Fitting a nanobody to a small helical protein

A binder must bury nonpolar surface without stranding the charged groups around it. The target here, a Bacillota protein annotated as Bacteriocin-protection, YdeI or OmpD-Associated, posed this problem on helices and loops where leucine, phenylalanine and methionine mingle with acidic, basic and amide side chains.

Target sequence: MLDAEDKRGLPLGFGMALAQNTEALNHFGSLTKEQQQRVIDRTKTIRSKSEMKQYIAQLAQNPSAFY

Starting nanobody: QVQLQESGGGLVQAGGSLRLSCAASGRTFDIFIMGWFRQAPGKEREFVATVNLGDGTIVYADFVKGRFTLSRDNAKNMVYLQMNSLKPEDTAVYYCGALSIYRSGGYPVLNIYWGQGTQVTVSS

Modelled complex:
Amino acid sequence: MLDAEDKRGLPLGFGMALAQNTEALNHFGSLTKEQQQRVIDRTKTIRSKSEMKQYIAQLAQNPSAFY
Amino acid sequence: QVQLQESGGGLVQAGGSLRLSCAASGRTFDIFIMGWFRQAPGKEREFVATVNLGDGTIVYADFVKGRFTLSRDNAKNMVYLQMNSLKPEDTAVYYCGALSIYRSGGYPVLNIYWGQGTQVTVSS
């Protein structure tokens, strides 16, 4: 049984947190693939669900900080 | 690589019910999240309900308050949204959304797919 997030290098919970914040999801979808990759790379340092929620909120409100 | 097709929208009176369906086709193997979103005129698209296809976890937006139920048929790559006790405020275009992820050259690639949307109109 594959866990797509775990097997594919995403922290668990990133996808669901992103999907639940529609402003962040829309913003992420508007990024280039290179920008999206940088957003994903930064998730590797996130250590809690609370930190992930804050990261997603920042992505929604100030996306340029993640380029 | 992934196509999403919604159906089941329409016009219904307040208090009524509708059942939306979403069929995923193409490279569905990599889809790990599916869900429903909606967009009313002049408003931003908002989350309604999502499911993690790996562990089956379902999350609903607060405004749903038990009125909608997400279900799925993995064998057919289908997700459904049963909408009960509909209110005029539920009037929107409803979109099926999917998140896929795969590795290319050692890097994870995340893609977001949207269907064309299905109109739901709830009259008072």

All structures and binding outcomes described here were computed, and none was measured. Each variant was made from, and compared with, the best design so far, called the template.

Initially, the binder's CDR1 loop laid I33 against target G15 and M16, and N52 in CDR2 also met M16. In CDR3, L99 covered target G15 and L110 rested on target F14 and F28. Framework residues lay along target Q20, T22 and L25.

The first variant, I33R/R103K/L110V/I112W, was predicted to bind far more weakly. It could not be placed reliably, so its contacts were unknown. It put a charge where binder I33 had met target G15 and M16, shortened the side chain facing F14 and F28, enlarged the one facing L25, and changed a hydrogen-bond donor to the R8 backbone. Any of these could have contributed.

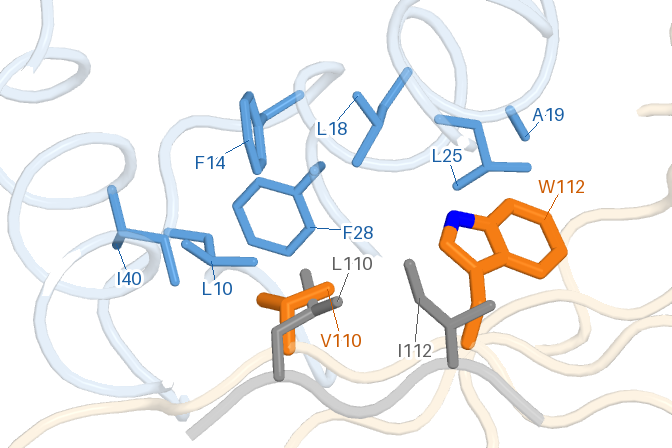
L110V and I112W, laid onto the template's pose near target F14, L25 and F28, with old side chains gray, new ones orange and target residues blue. Here and below, any dashes link polar atoms that lie close in one sampled model; the text counts only contacts that most of the models share.

Y107L left predicted binding essentially unchanged and was not kept. Leucine lay against target Q37 as tyrosine had, suggesting that this contact needed neither the ring nor the hydroxyl.

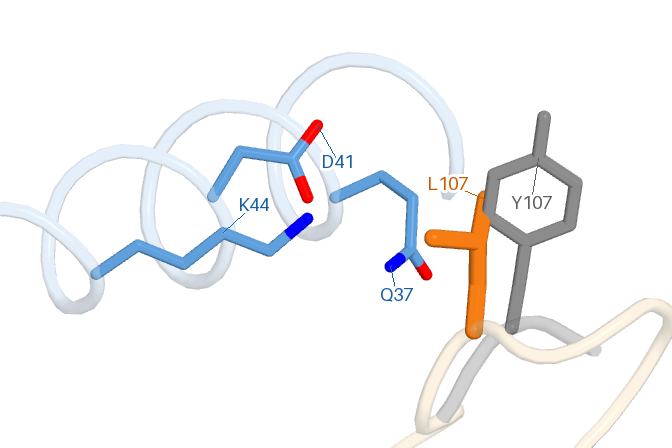
Y107L beside target Q37, D41 and K44.

With D30R/I101Y/P108R/I112H, predicted affinity rose, and this variant became the template. Proline 108 had only grazed the target, whereas arginine lay against G9 and I40, hydrogen-bonded to Q37 and paired with D41, though near the like-charged K44. Arginine's long stem and charged tip plausibly suited this mixed patch. Binder Y101 covered target G9 and L10, giving up isoleucine's contacts with R8, while binder H112 kept target L25 and added a hydrogen bond to N26. Position 30 lost its salt bridge to target R8. No single replacement could be credited.

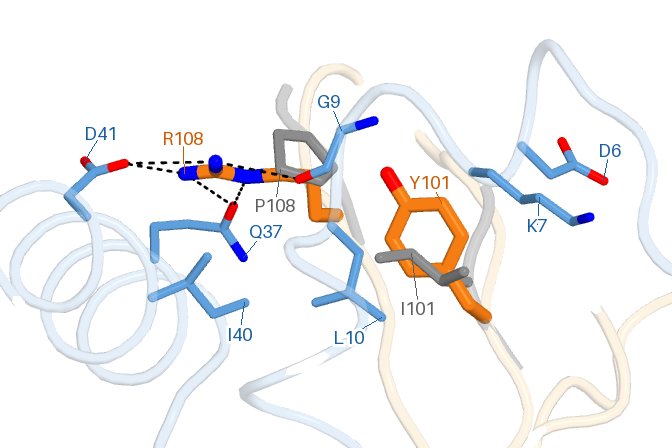
P108R and I101Y with target G9, L10, Q37, I40 and D41.

F29S/Y101G/R108F/H112I lowered predicted affinity. Glycine 101 made a backbone hydrogen bond to target R8 but had no side chain to cover G9 and L10. Phenylalanine 108 touched target R8, L10 and I40 but could not pair with D41, and isoleucine 112 lost the bond to N26. Position 29 had no lasting contact either way. The new packing apparently did not repay the losses.

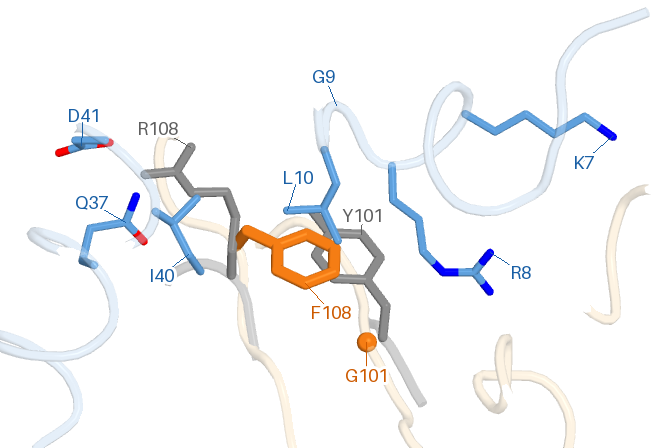
R108F and Y101G near target R8, L10, I40 and D41.

Predicted binding was greatly reduced for R30L/N52F/L99Q/Y101T. The binder shifted, with F52 meeting target L12 as well as M16, and Q99 hydrogen-bonding to the target G15 backbone. Position 99, however, lost target A19 and L25, and threonine 101 merely brushed K7 instead of covering G9 and L10. Position 30 stayed disengaged. Lost nonpolar contact in CDR3 was a plausible cause.

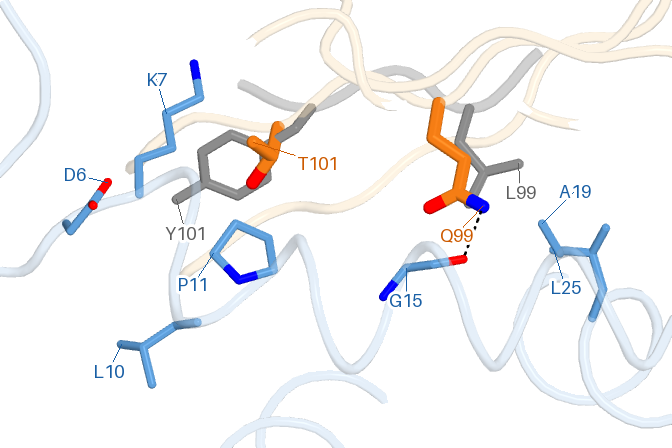
L99Q and Y101T with target K7, L10, G15, A19 and L25.

N52S/G54I was predicted to bind more tightly and was carried forward. Glycine 54 had made no lasting contact, while isoleucine reached target L10 and L12, a natural match of aliphatic side chains. Serine 52 largely withdrew from target M16. Elsewhere, binder I33 gained target L12, Y101 gained target P11, and F29 formed a backbone hydrogen bond with target L2. Covering the leucines was the likeliest explanation, though the two replacements were not separated.

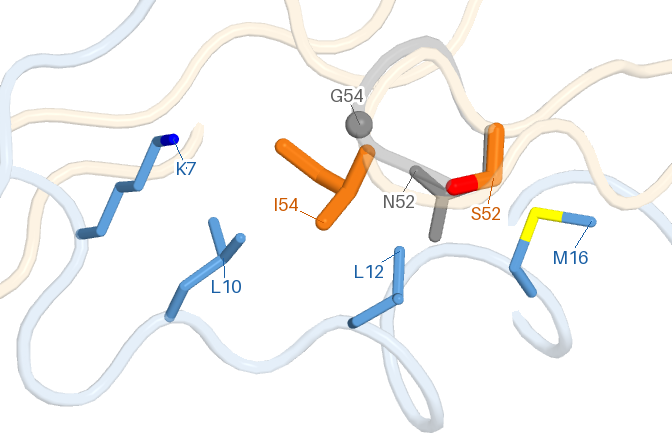
G54I and N52S beside target L10, L12 and M16.

On its own, L99Y was predicted to be very harmful. Leucine had touched target G15 and L25; tyrosine touched A19 and L25. Binder F32 also lost target G15, I54 lost target L12, and the backbone bond to target L2 disappeared. A helical glycine lets a partner approach closely, and the larger ring probably disturbed that fit.

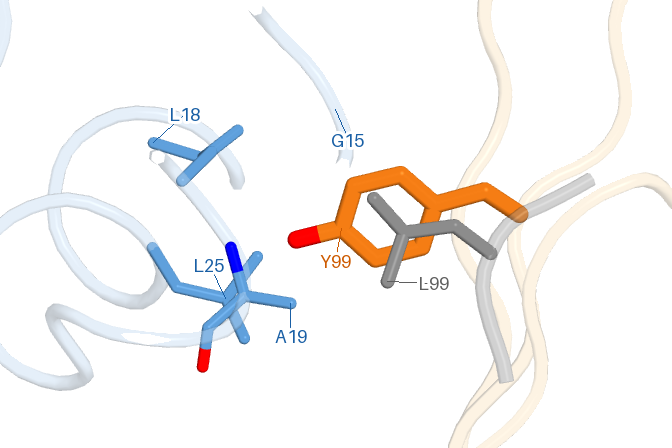
L99Y among target G15, L18, A19 and L25.

F32M/L99T/Y101L/R108K made predicted affinity fall steeply. Binder F32 had spanned target L10, L12 and G15, but methionine scarcely reached L12. Threonine 99 lost its hold, leucine 101 retained only target P11, and lysine 108 kept the backbone bond to target Q37 without pairing with D41. Several nonpolar contacts thinned at once, so the blame could not be apportioned.

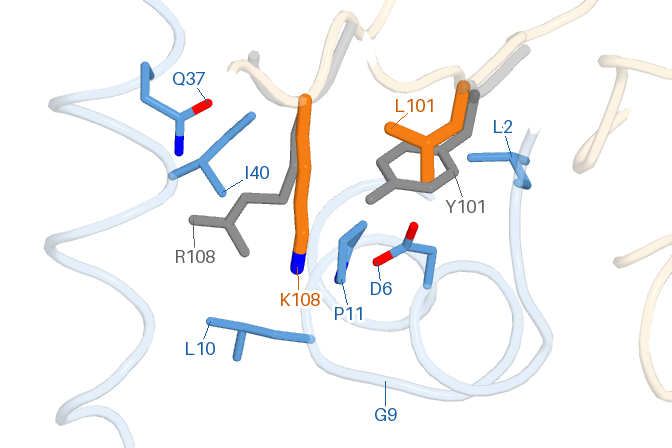
Y101L and R108K with target G9, L10, P11, Q37 and I40.

For R103L/L110K, predicted affinity was far lower. Lysine 110 abandoned target F14 and F28, as might be expected of a charged group replacing leucine at a nonpolar patch. The binder moved, and leucine 103, in place of an arginine bonded to the target R8 backbone, settled among target residues including L10, F28 and I40. Its broad new contact evidently did not compensate for the disturbed arrangement.

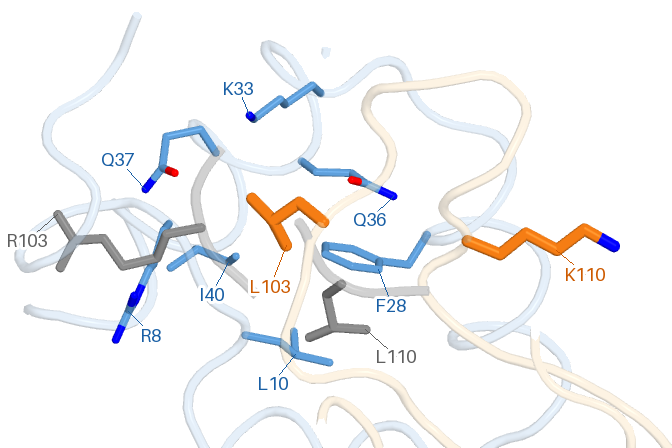
R103L and L110K near target R8, L10, F28 and I40, with the old binder laid onto the new pose.

R108K alone was predicted to be harmless, and the template kept arginine. Lysine preserved the backbone bond to target Q37, the contact with I40 and the salt bridge to D41. Either long cation seemed to serve, which pointed to the other replacements as the main trouble in F32M/L99T/Y101L/R108K.

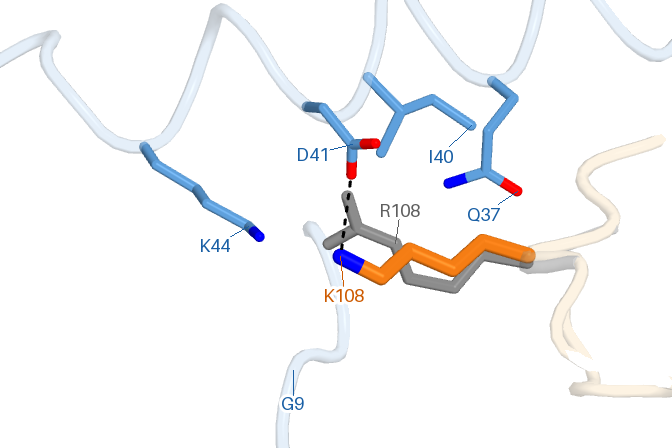
R108K beside target Q37, I40, D41 and K44.

L53I/Y101N was predicted to bind more weakly. Tyrosine 101 had hydrogen-bonded to the backbone of target R8 and G9 and covered G9, L10 and P11; asparagine offered only a hydrogen bond to D6. Since position 53 had no lasting contact in either form, losing the tyrosine was the likelier cause.

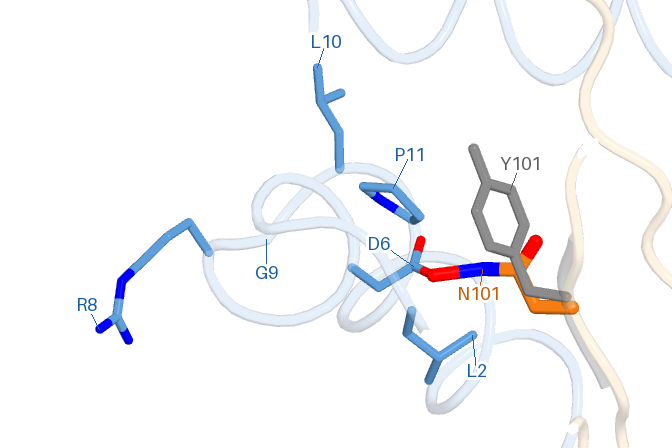
Y101N with target D6, R8, G9, L10 and P11.

With Y101M/R108T, predicted binding was reduced. Methionine 101 still touched target L10 and P11 but lacked tyrosine's hydrogen bonds. Threonine 108 kept target Q37 and I40 but lost the salt bridge to D41. Much of the packing survived, so the missing polar interactions may have mattered.

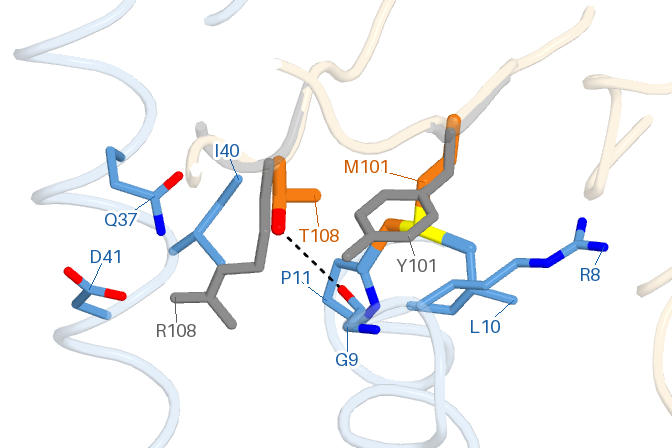
Y101M and R108T near target L10, P11, Q37, I40 and D41.

V109T raised predicted affinity and entered the template. Valine had made no lasting contact, whereas threonine hydrogen-bonded to target Q36 and nestled against Q36, Q37 and I40. The two side chains are similar in shape, so the hydroxyl probably made the difference beside these glutamines. Farther away, binder R30 engaged target L2 and D6, and the F29 backbone bonded to target M1. Binder R108 lost its salt bridge to target D41, suggesting that this pair was dispensable.

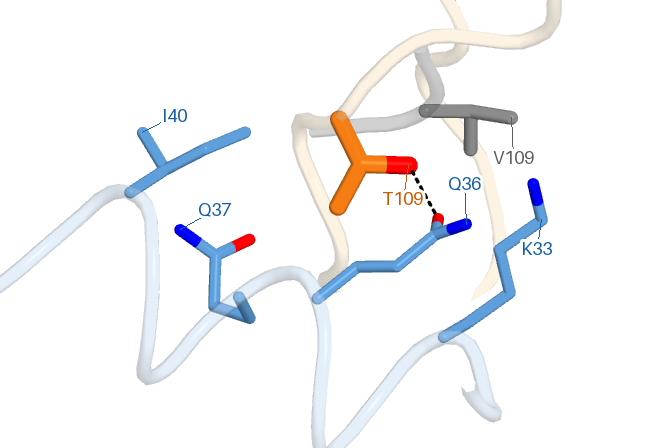
V109T among target K33, Q36, Q37 and I40.

I54V/L99V/G106Y/L110S had much lower predicted affinity, and no trustworthy placement emerged. It shortened the binder side chains that had covered target L10 and L12, G15 and L25, and F14 and F28, while adding bulk near Q37. Erosion of the nonpolar interface was a reasonable but unconfirmed explanation.

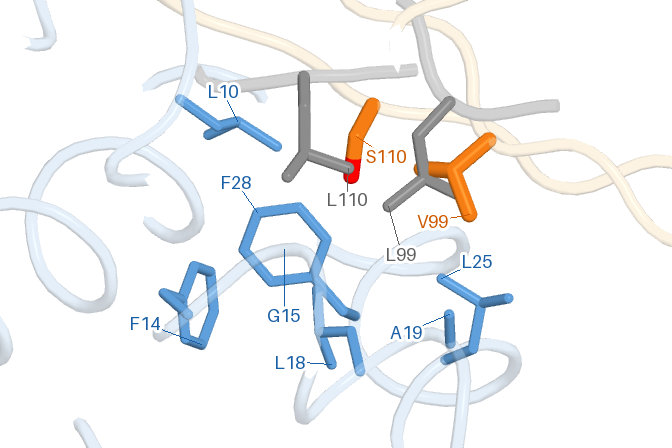
L110S and L99V with target F14, G15, L25 and F28.

F29D/F32Y/S52D/Y107R was predicted to be strongly harmful. Aspartate 29 made a backbone bond to target R8 instead of M1, and tyrosine 32 exchanged target L12 for G15. Aspartate 52 set a charge against target M16, while arginine 107 only skimmed the helix where tyrosine had met target K33, E34 and Q37. Binder R30 lost its partners too. Rearranged CDR1 contacts and a carboxylate beside methionine may both have been costly.

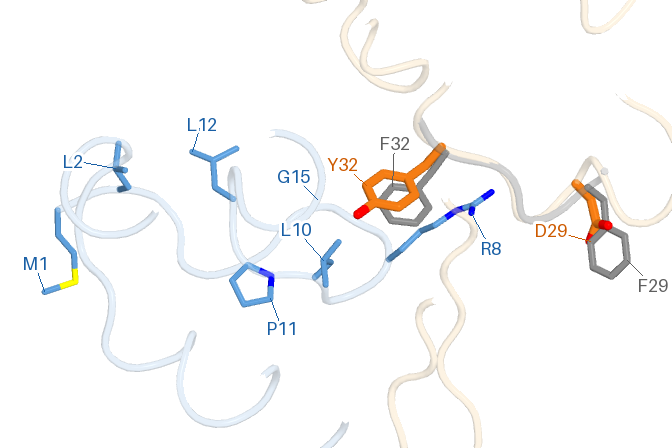
F32Y and F29D near target M1, R8, L10, L12 and G15.

For R30S/Y101G/Y107S/T109V, predicted affinity fell sharply. Positions 30, 101 and 109 lost all lasting contact, and serine 107 hardly reached target Q37. The salt bridge to target D6, the cover over G9, L10 and P11, and the hydrogen bond to Q36 vanished together, probably loosening both flanks of the site.

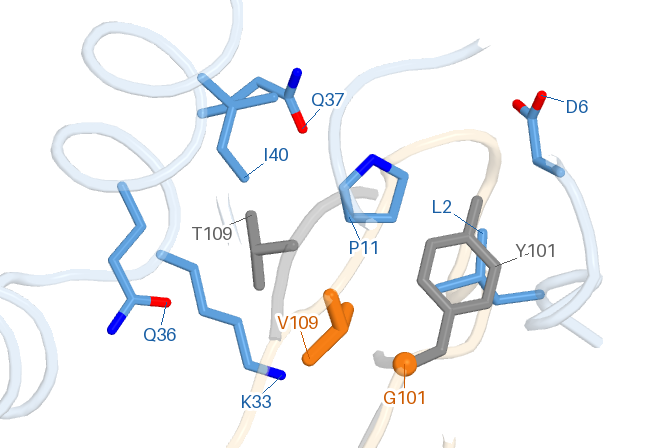
Y101G and T109V with target L2, D6, P11, Q36, Q37 and I40.

The best design overall carried D30R/N52S/G54I/I101Y/P108R/V109T/I112H. It was predicted to bind far more tightly than the starting nanobody, and its interface was modelled with confidence.

Final nanobody: QVQLQESGGGLVQAGGSLRLSCAASGRTFRIFIMGWFRQAPGKEREFVATVSLIDGTIVYADFVKGRFTLSRDNAKNMVYLQMNSLKPEDTAVYYCGALSYYRSGGYRTLNHYWGQGTQVTVSS

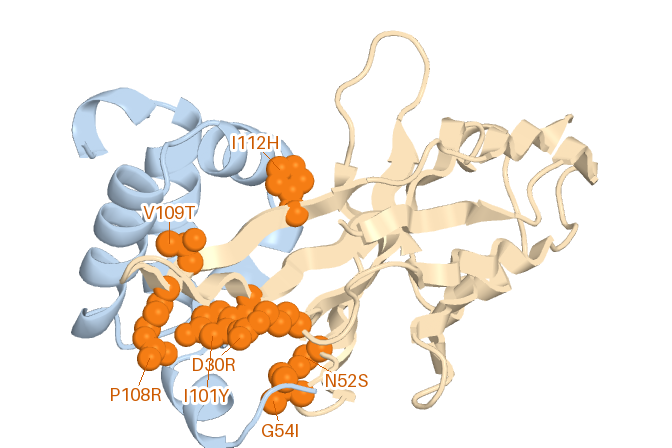
The whole final complex, with the target pale blue, the binder pale orange and side chains that differ from the start as orange spheres.

The predictions favored a closely fitted nonpolar core: binder L99 on target G15 and L25, binder L110 on target F14 and F28, and binder F32, I33 and I54 across target L10, L12, G15 and M16. Every variant that replaced L99 or L110 fared far worse, though only L99Y was tested alone. Tyrosine appeared to suit binder position 101, covering the target's N-terminal stretch, but it too was always changed in company.

Around that core, the predictions favored a small hydrogen-bonding side chain, threonine, at binder position 109 beside target Q36. They accepted arginine or lysine at 108 and tyrosine or leucine at 107, and binder R30 ultimately paired with target D6. They argued against a bulky ring at 99 and, less directly, against shrinking the core side chains or placing charges on the target's nonpolar patches.